User: The target is a UPF0033 domain-containing protein from Pseudomonadota: MSETVLDVRGLSCPLPVLKANRVLRDLPEGARLRVLATDRASVSDFQVFCRETGHALVSFADENGVFAFTIKRRAQG
The starting binder is a nanobody: QLQLVESGGGLVQAGGSMRLSCAASRNIALGGAGWHRQAPGKQRELVAKIVLSKTDYADSVKGRFTISRDNTKNTVYLQMNSLKVEDTAVYYCAAETFHGYDEYWGQGTQVTVSS

Co-folded model of the target and the binder:
């Protein structure tokens, strides 16, 4: 099964995080979401988002202005 | 349950500067936060808001006011430069929870700009 991918390239803050939150709500615990963004603000926004929600920011890559985040859904407490 | 406490208001001469602070009792990093003001005889108006990295300003304050946030202190700031007499108002901090529609307000702090 492939991982879930959310393409938010071309969208500006705060939309990438808001859309990612909606997708993560519907994913099972431990599932991974890959997010593609181009707004430079997304780098700090996703760091804040993961810190505050408890989701894990598994990886980050900057591929020539395309920011790729891999986020792991927080386990239920 | 969210408490907002403004500080930093007072009397200032036109052309001067002032910084308002809004300390939140709980984490507001993911919700919207902002400053509103109400001048005597006028309706409350939005001055500035911040959601994550996105900031927005009323036209009347653009270039003069800056909203910012310190996530480690749960505090939102409003830096006000080049103050004018028409900036005289009670300034209110407001914040929203990320997952709810609840809106919370501080008690307000008076800013008076004298000519």
Where is the site?

Model: It lies mostly on target helices, with hydrophobic Val17, Leu18, Val48 and Phe49, polar Asn21 and Thr53, and charged Arg25, Asp45 and Glu52. Loops add Cys13, Pro14 and Arg74. Numbering is sequential along each chain, not by an antibody scheme. Nothing here is measured; structures and binding effects are all predictions.

User: Does L30I, in CDR1, give the binder better affinity?

Model: The starting binder has no reliable pose, so its contacts, including Leu30's, are unknown. Predicted affinity is poorer. This candidate cannot be placed either, leaving the cost of a rearranged branch unexplained.

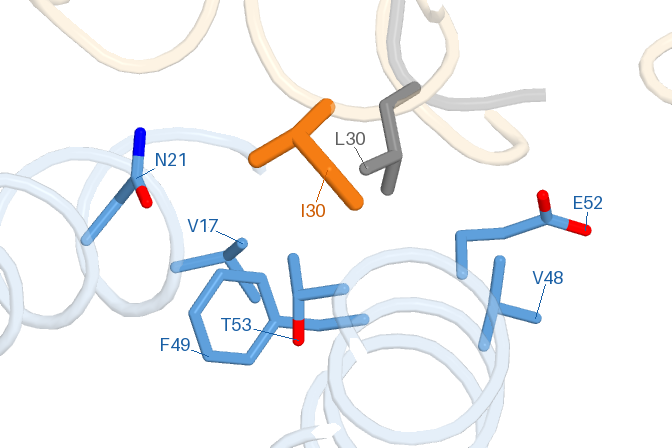
L30I is shown near target Phe49, Glu52 and Thr53, with the old side chain gray, the new one orange and target residues blue. Only one of the repeated predictions is pictured each time, with dashes for its possible hydrogen bonds; the discussion ignores those that don't recur across predictions.

User: Does L52I+F98Y, in CDR2 and CDR3, raise, lower or preserve binding?

Model: It lowers predicted binding. Both changes are conservative, and with the pose still uncertain, no contact explains the decline.

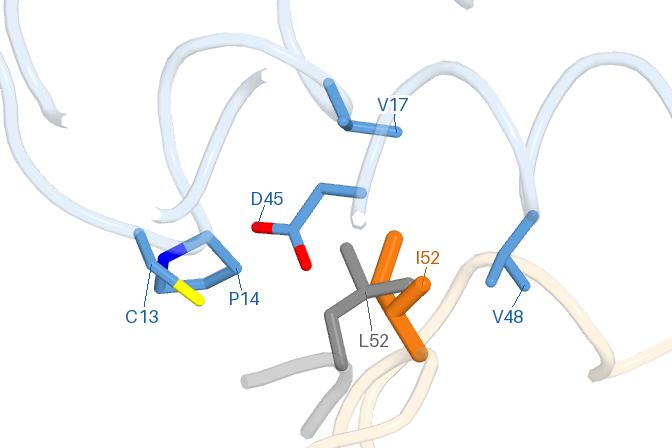
L52I is shown with target Cys13, Pro14, Val17 and Asp45.

User: Would S53Y, in CDR2, help or hurt?

Model: It is predicted to hurt. A ring may be too bulky in place of serine, but there is no dependable pose to check.

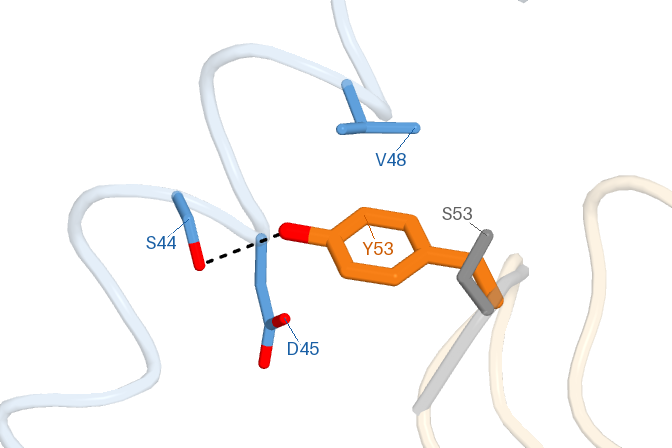
S53Y appears with target Ser44, Asp45 and Val48, the old binder laid onto the new pose.

User: I'm tempted to drop L52Y+S53K+F98V. Would I miss a better binder?

Model: No, modelled binding declines. CDR2 gains bulk and charge while CDR3 loses a ring, but placement stays uncertain and the effects cannot be separated.

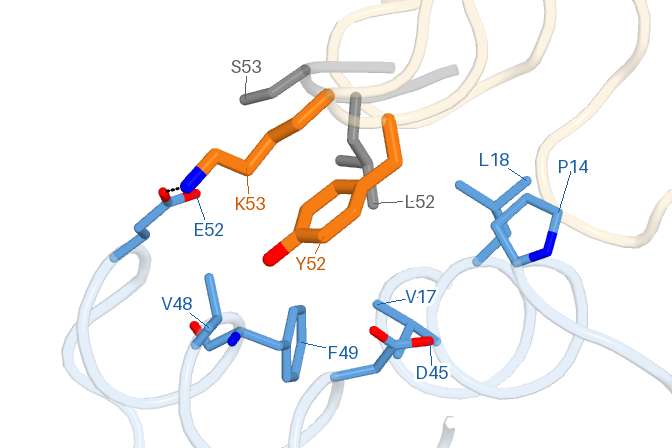
L52Y and S53K appear with target Pro14, Val17 and Asp45, the old binder laid onto the new pose.

User: Would L30I+S53R bind any differently from the starting design?

Model: Yes, more weakly in the prediction, again without a clear pose. L30I is unfavorable alone, so arginine need not be responsible.

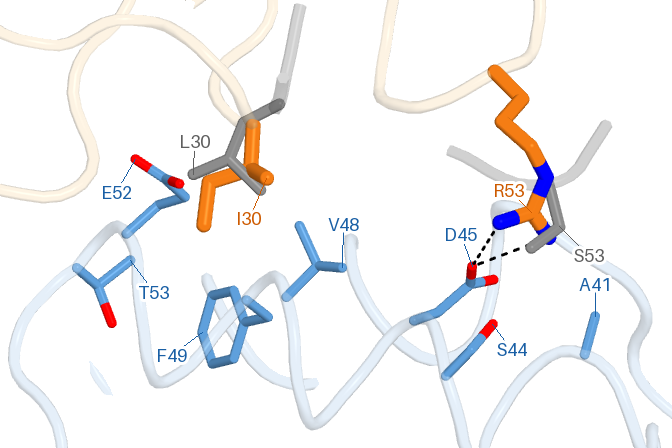
L30I and S53R are shown with target Asp45, Phe49 and Glu52.

User: What's A29H+L52Y likely to do to binding?

Model: The prediction is that it diminishes it. CDR1 and CDR2 each gain a ring, but no trustworthy contacts explain the result. The start remains the best design so far.

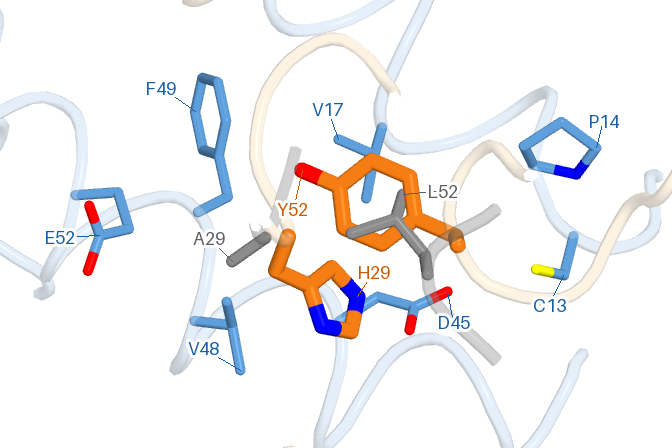
A29H and L52Y are shown with target Pro14, Val17, Asp45 and Glu52.

User: Does G100D, in CDR3, give better affinity?

Model: No, computed affinity is about equal. Binder Asp100 finds no lasting partner, which may explain the indifference, and the change is not kept.

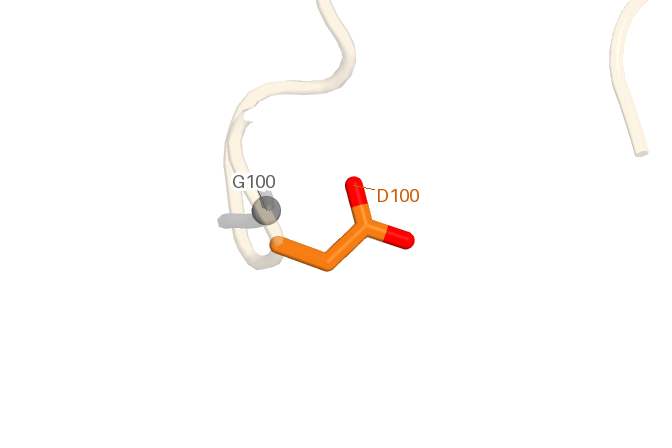
G100D is shown with no target residue close enough to draw.

User: Does F98Y+H99W raise, lower or preserve binding?

Model: Neither old CDR3 residue has known contacts. The pair raises predicted binding, giving the new best design so far. Binder Tyr98 hydrogen-bonds to target Asn21, and binder Trp99 rests against target Val17 and Leu18. A polar anchor beside a broad hydrophobic ring plausibly suits this helix, though the credit cannot be divided.

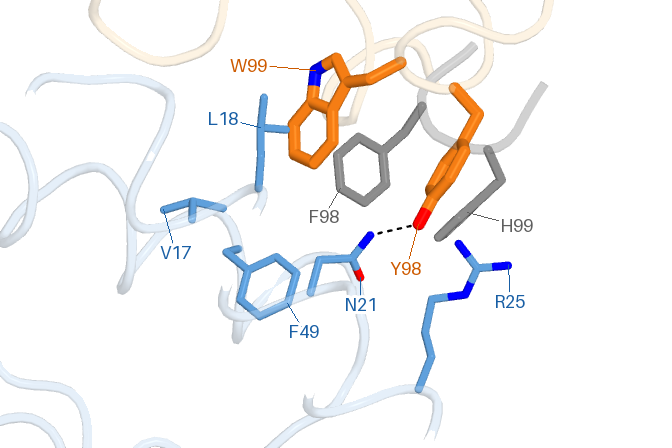
F98Y and H99W are shown with target Val17, Leu18 and Asn21.

User: Would adding L52Y+K54W help or hurt?

Model: Binder Leu52 lies against target Pro14, Val17 and Asp45, and binder Lys54 against target Cys13. The pair is predicted to hurt greatly, and the pose becomes uncertain. Two large rings may crowd this patch.

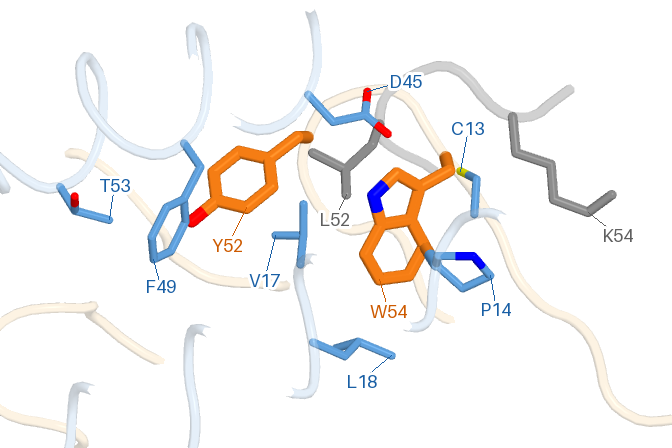
L52Y and K54W are shown with target Cys13, Pro14, Val17 and Asp45.

User: Would skipping N27H+L52N+S53T mean missing a better binder?

Model: Binder Asn27 hydrogen-bonds to target Glu52. Beside the packed Leu52, binder Ser53 hydrogen-bonds to target Asp45, including through backbone. You can skip it, as predicted binding falls steeply. No clear pose survives, perhaps because asparagine suits the hydrophobic patch poorly or threonine's methyl disturbs the bonding.

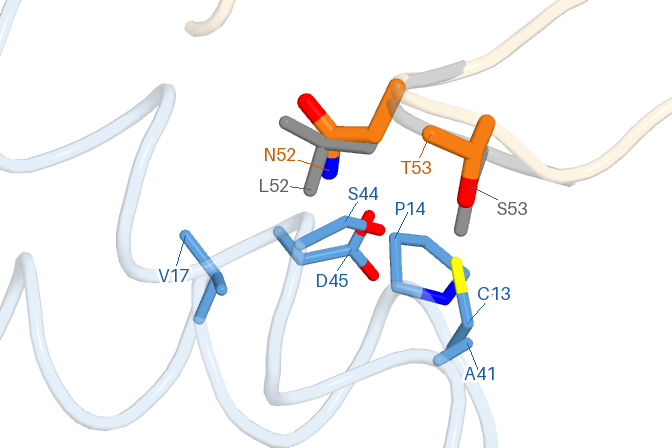
L52N and S53T appear with target Pro14, Val17 and Asp45, the candidate laid onto the earlier pose.

User: Would N27Y+W99M bind any differently from the best design so far?

Model: Binder Asn27 bonds to target Glu52, while binder Trp99 covers target Val17 and Leu18. Modelled binding is much weaker, with no settled placement. Losing either the amide's hydrogen bond or the flat ring could account for it.

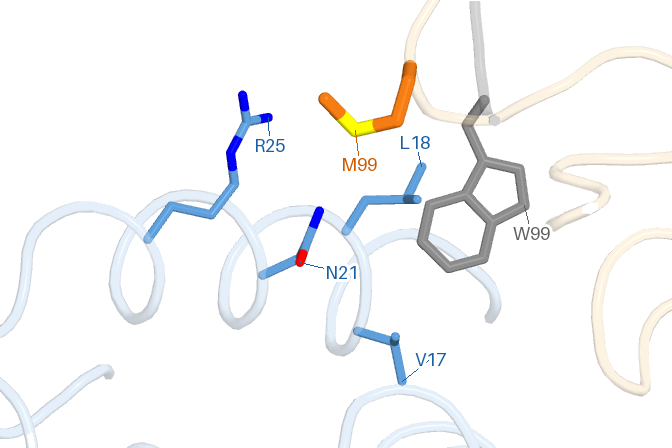
W99M appears with target Val17, Leu18 and Asn21, the candidate laid onto the earlier pose.

User: What's A29P+T55I+Y98F likely to do?

Model: In the binder, Ala29 touches target Glu52, Thr55 has no steady partner, and Tyr98 bonds to target Asn21. Binding is expected to diminish, and the pose becomes doubtful. The missing hydroxyl may matter, though proline could also distort CDR1.

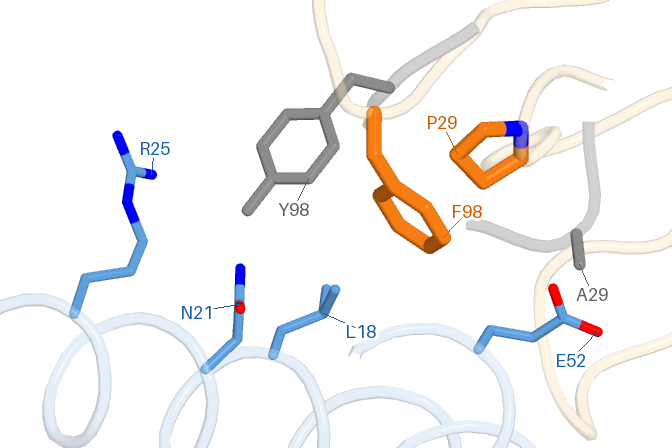
A29P and Y98F appear with target Asn21 and Glu52, the candidate laid onto the earlier pose.

User: Does G31A+Y98F+W99Y give better affinity?

Model: Binder Gly31, in CDR1, makes no lasting contact, while its Tyr98 and Trp99 meet target Asn21, Val17 and Leu18. Predicted affinity is poorer, without a reliable pose. Trimming both aromatic side chains may loosen their fit, but no change is isolated.

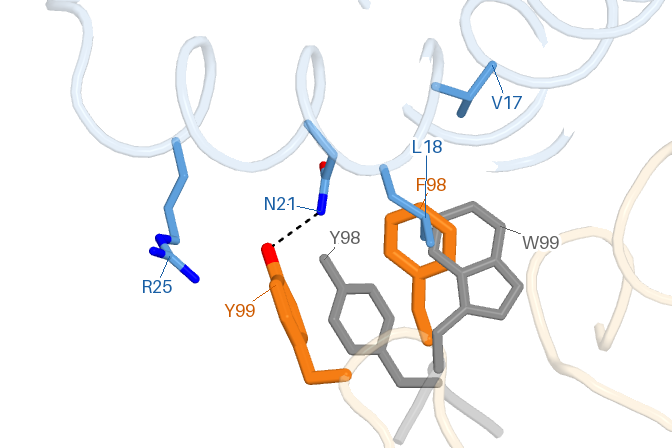
Y98F and W99Y are shown with target Val17, Leu18 and Asn21.

User: Does Y101D, in CDR3, raise, lower or preserve binding?

Model: Binder Tyr101 only grazes target Arg25. The change raises predicted binding and is carried forward with F98Y+H99W. Binder Asp101 has no steady partner, so its contacts do not explain the gain. Longer-range attraction to target Arg25 is one possibility.

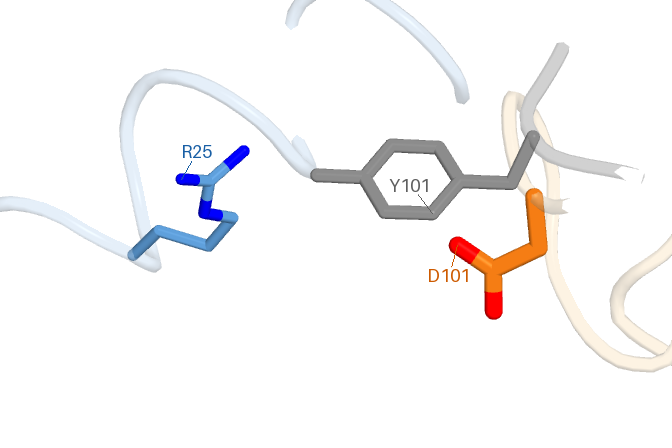
Y101D is shown with target Arg25.

User: Would N27T+S53A help or hurt?

Model: Binder Asn27 and Ser53 hydrogen-bond to target Glu52 and Asp45, respectively. The pair hurts badly in the prediction, leaving the pose unresolved. Alanine has no hydroxyl and threonine less reach than asparagine, so either bond to these acids may be lost.

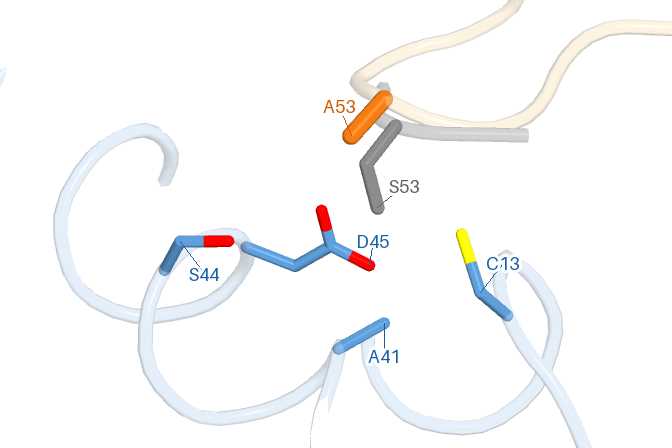
S53A appears with target Ala41, Ser44 and Asp45, the candidate laid onto the earlier pose.

User: If I drop L30E+W99F, do I miss a better binder?

Model: Binder Leu30 sits against target Phe49, Glu52 and Thr53, and binder Trp99 now spans target Val17, Leu18, Asn21 and Phe49. No, computed binding drops sharply, and placement is unreliable. The new glutamate may repel target Glu52, while phenylalanine offers less surface than tryptophan.

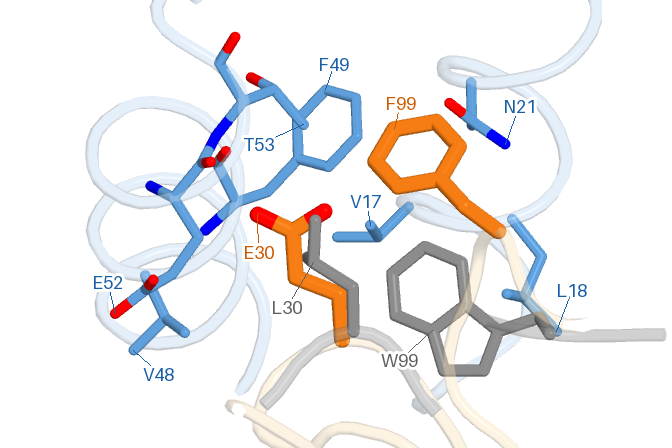
L30E and W99F appear with target Val17, Leu18, Phe49 and Glu52, the candidate laid onto the earlier pose.

User: Would G31P+L52I+G100D bind any differently?

Model: Neither binder glycine has a steady contact, and binder Leu52 meets target Pro14, Val17 and Asp45. Predicted binding is much stronger, making this the best design so far. Binder Ile52 keeps those partners and adds target Cys13 and Leu18. Binder Pro31 has no lasting contact, and its Asp100 just brushes target Arg25.

The pose also shifts. Binder Val51 reaches target Leu18, framework Arg69 forms a salt bridge with target Glu52, and binder Tyr98 gains a backbone hydrogen bond to target Asn21. Binder Asn27 loses target Glu52, and binder Leu30 leaves target Phe49 and Glu52.

Proline may stiffen CDR1 while isoleucine fits the shifted patch, but no change earns sole credit. On the starting design, G100D is neutral and L52I+F98Y unfavorable, so context probably matters.

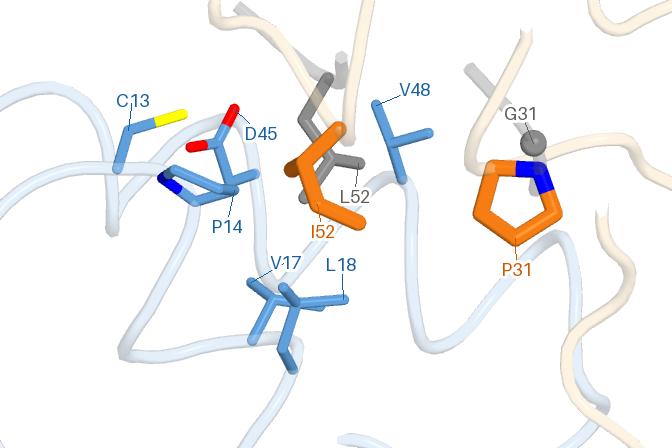
G31P and L52I are shown with target Cys13, Pro14, Val17, Leu18 and Asp45.

User: Which design is best overall?

Model: The one carrying G31P+L52I+F98Y+H99W+G100D+Y101D, with a confidently modelled interface and far better predicted binding than the start: QLQLVESGGGLVQAGGSMRLSCAASRNIALPGAGWHRQAPGKQRELVAKIVISKTDYADSVKGRFTISRDNTKNTVYLQMNSLKVEDTAVYYCAAETYWDDDEYWGQGTQVTVSS

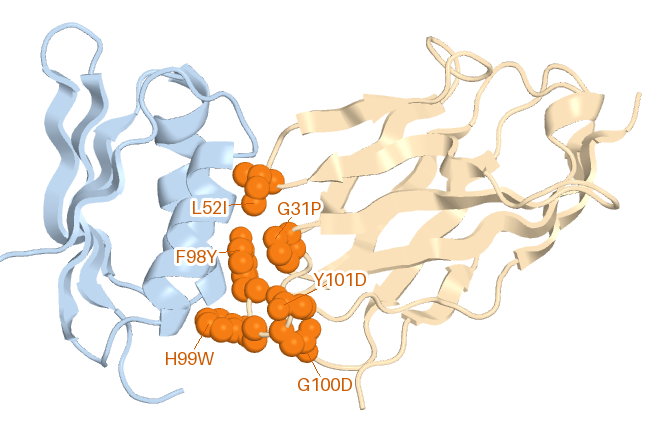
The whole complex shows the target in pale blue and the binder in pale orange, with side chains that differ from the start as orange spheres.

User: What does this target want from a binder?

Model: In CDR2, the predictions favor compact hydrophobic Val51 and Ile52 over the patch around target Pro14 and Leu18. Beside them, binder Lys54 lies against target Cys13 and Pro14, and the binder's small, polar Ser53 bonds to target Asp45.

In CDR3, they favor large aromatics followed by acids. Binder Tyr98 packs against target Phe49 and Thr53 and hydrogen-bonds to target Asn21 and Glu52. Binder Trp99 ends up against target Thr53 and Arg74, and binder Asp101 forms a salt bridge with target Arg25. Target Glu52 is also held by binder Ala29 and by framework Arg69 and Asn71, which supply packing, positive charge and a hydrogen bond.

The predictions disfavor isoleucine at binder position 30 and tyrosine at 53, at least on the starting design. Judging only from combined changes, they also argue against rings at binder positions 52 and 54, other replacements for its Ser53, an acid at 30, and trimming its Tyr98 or Trp99.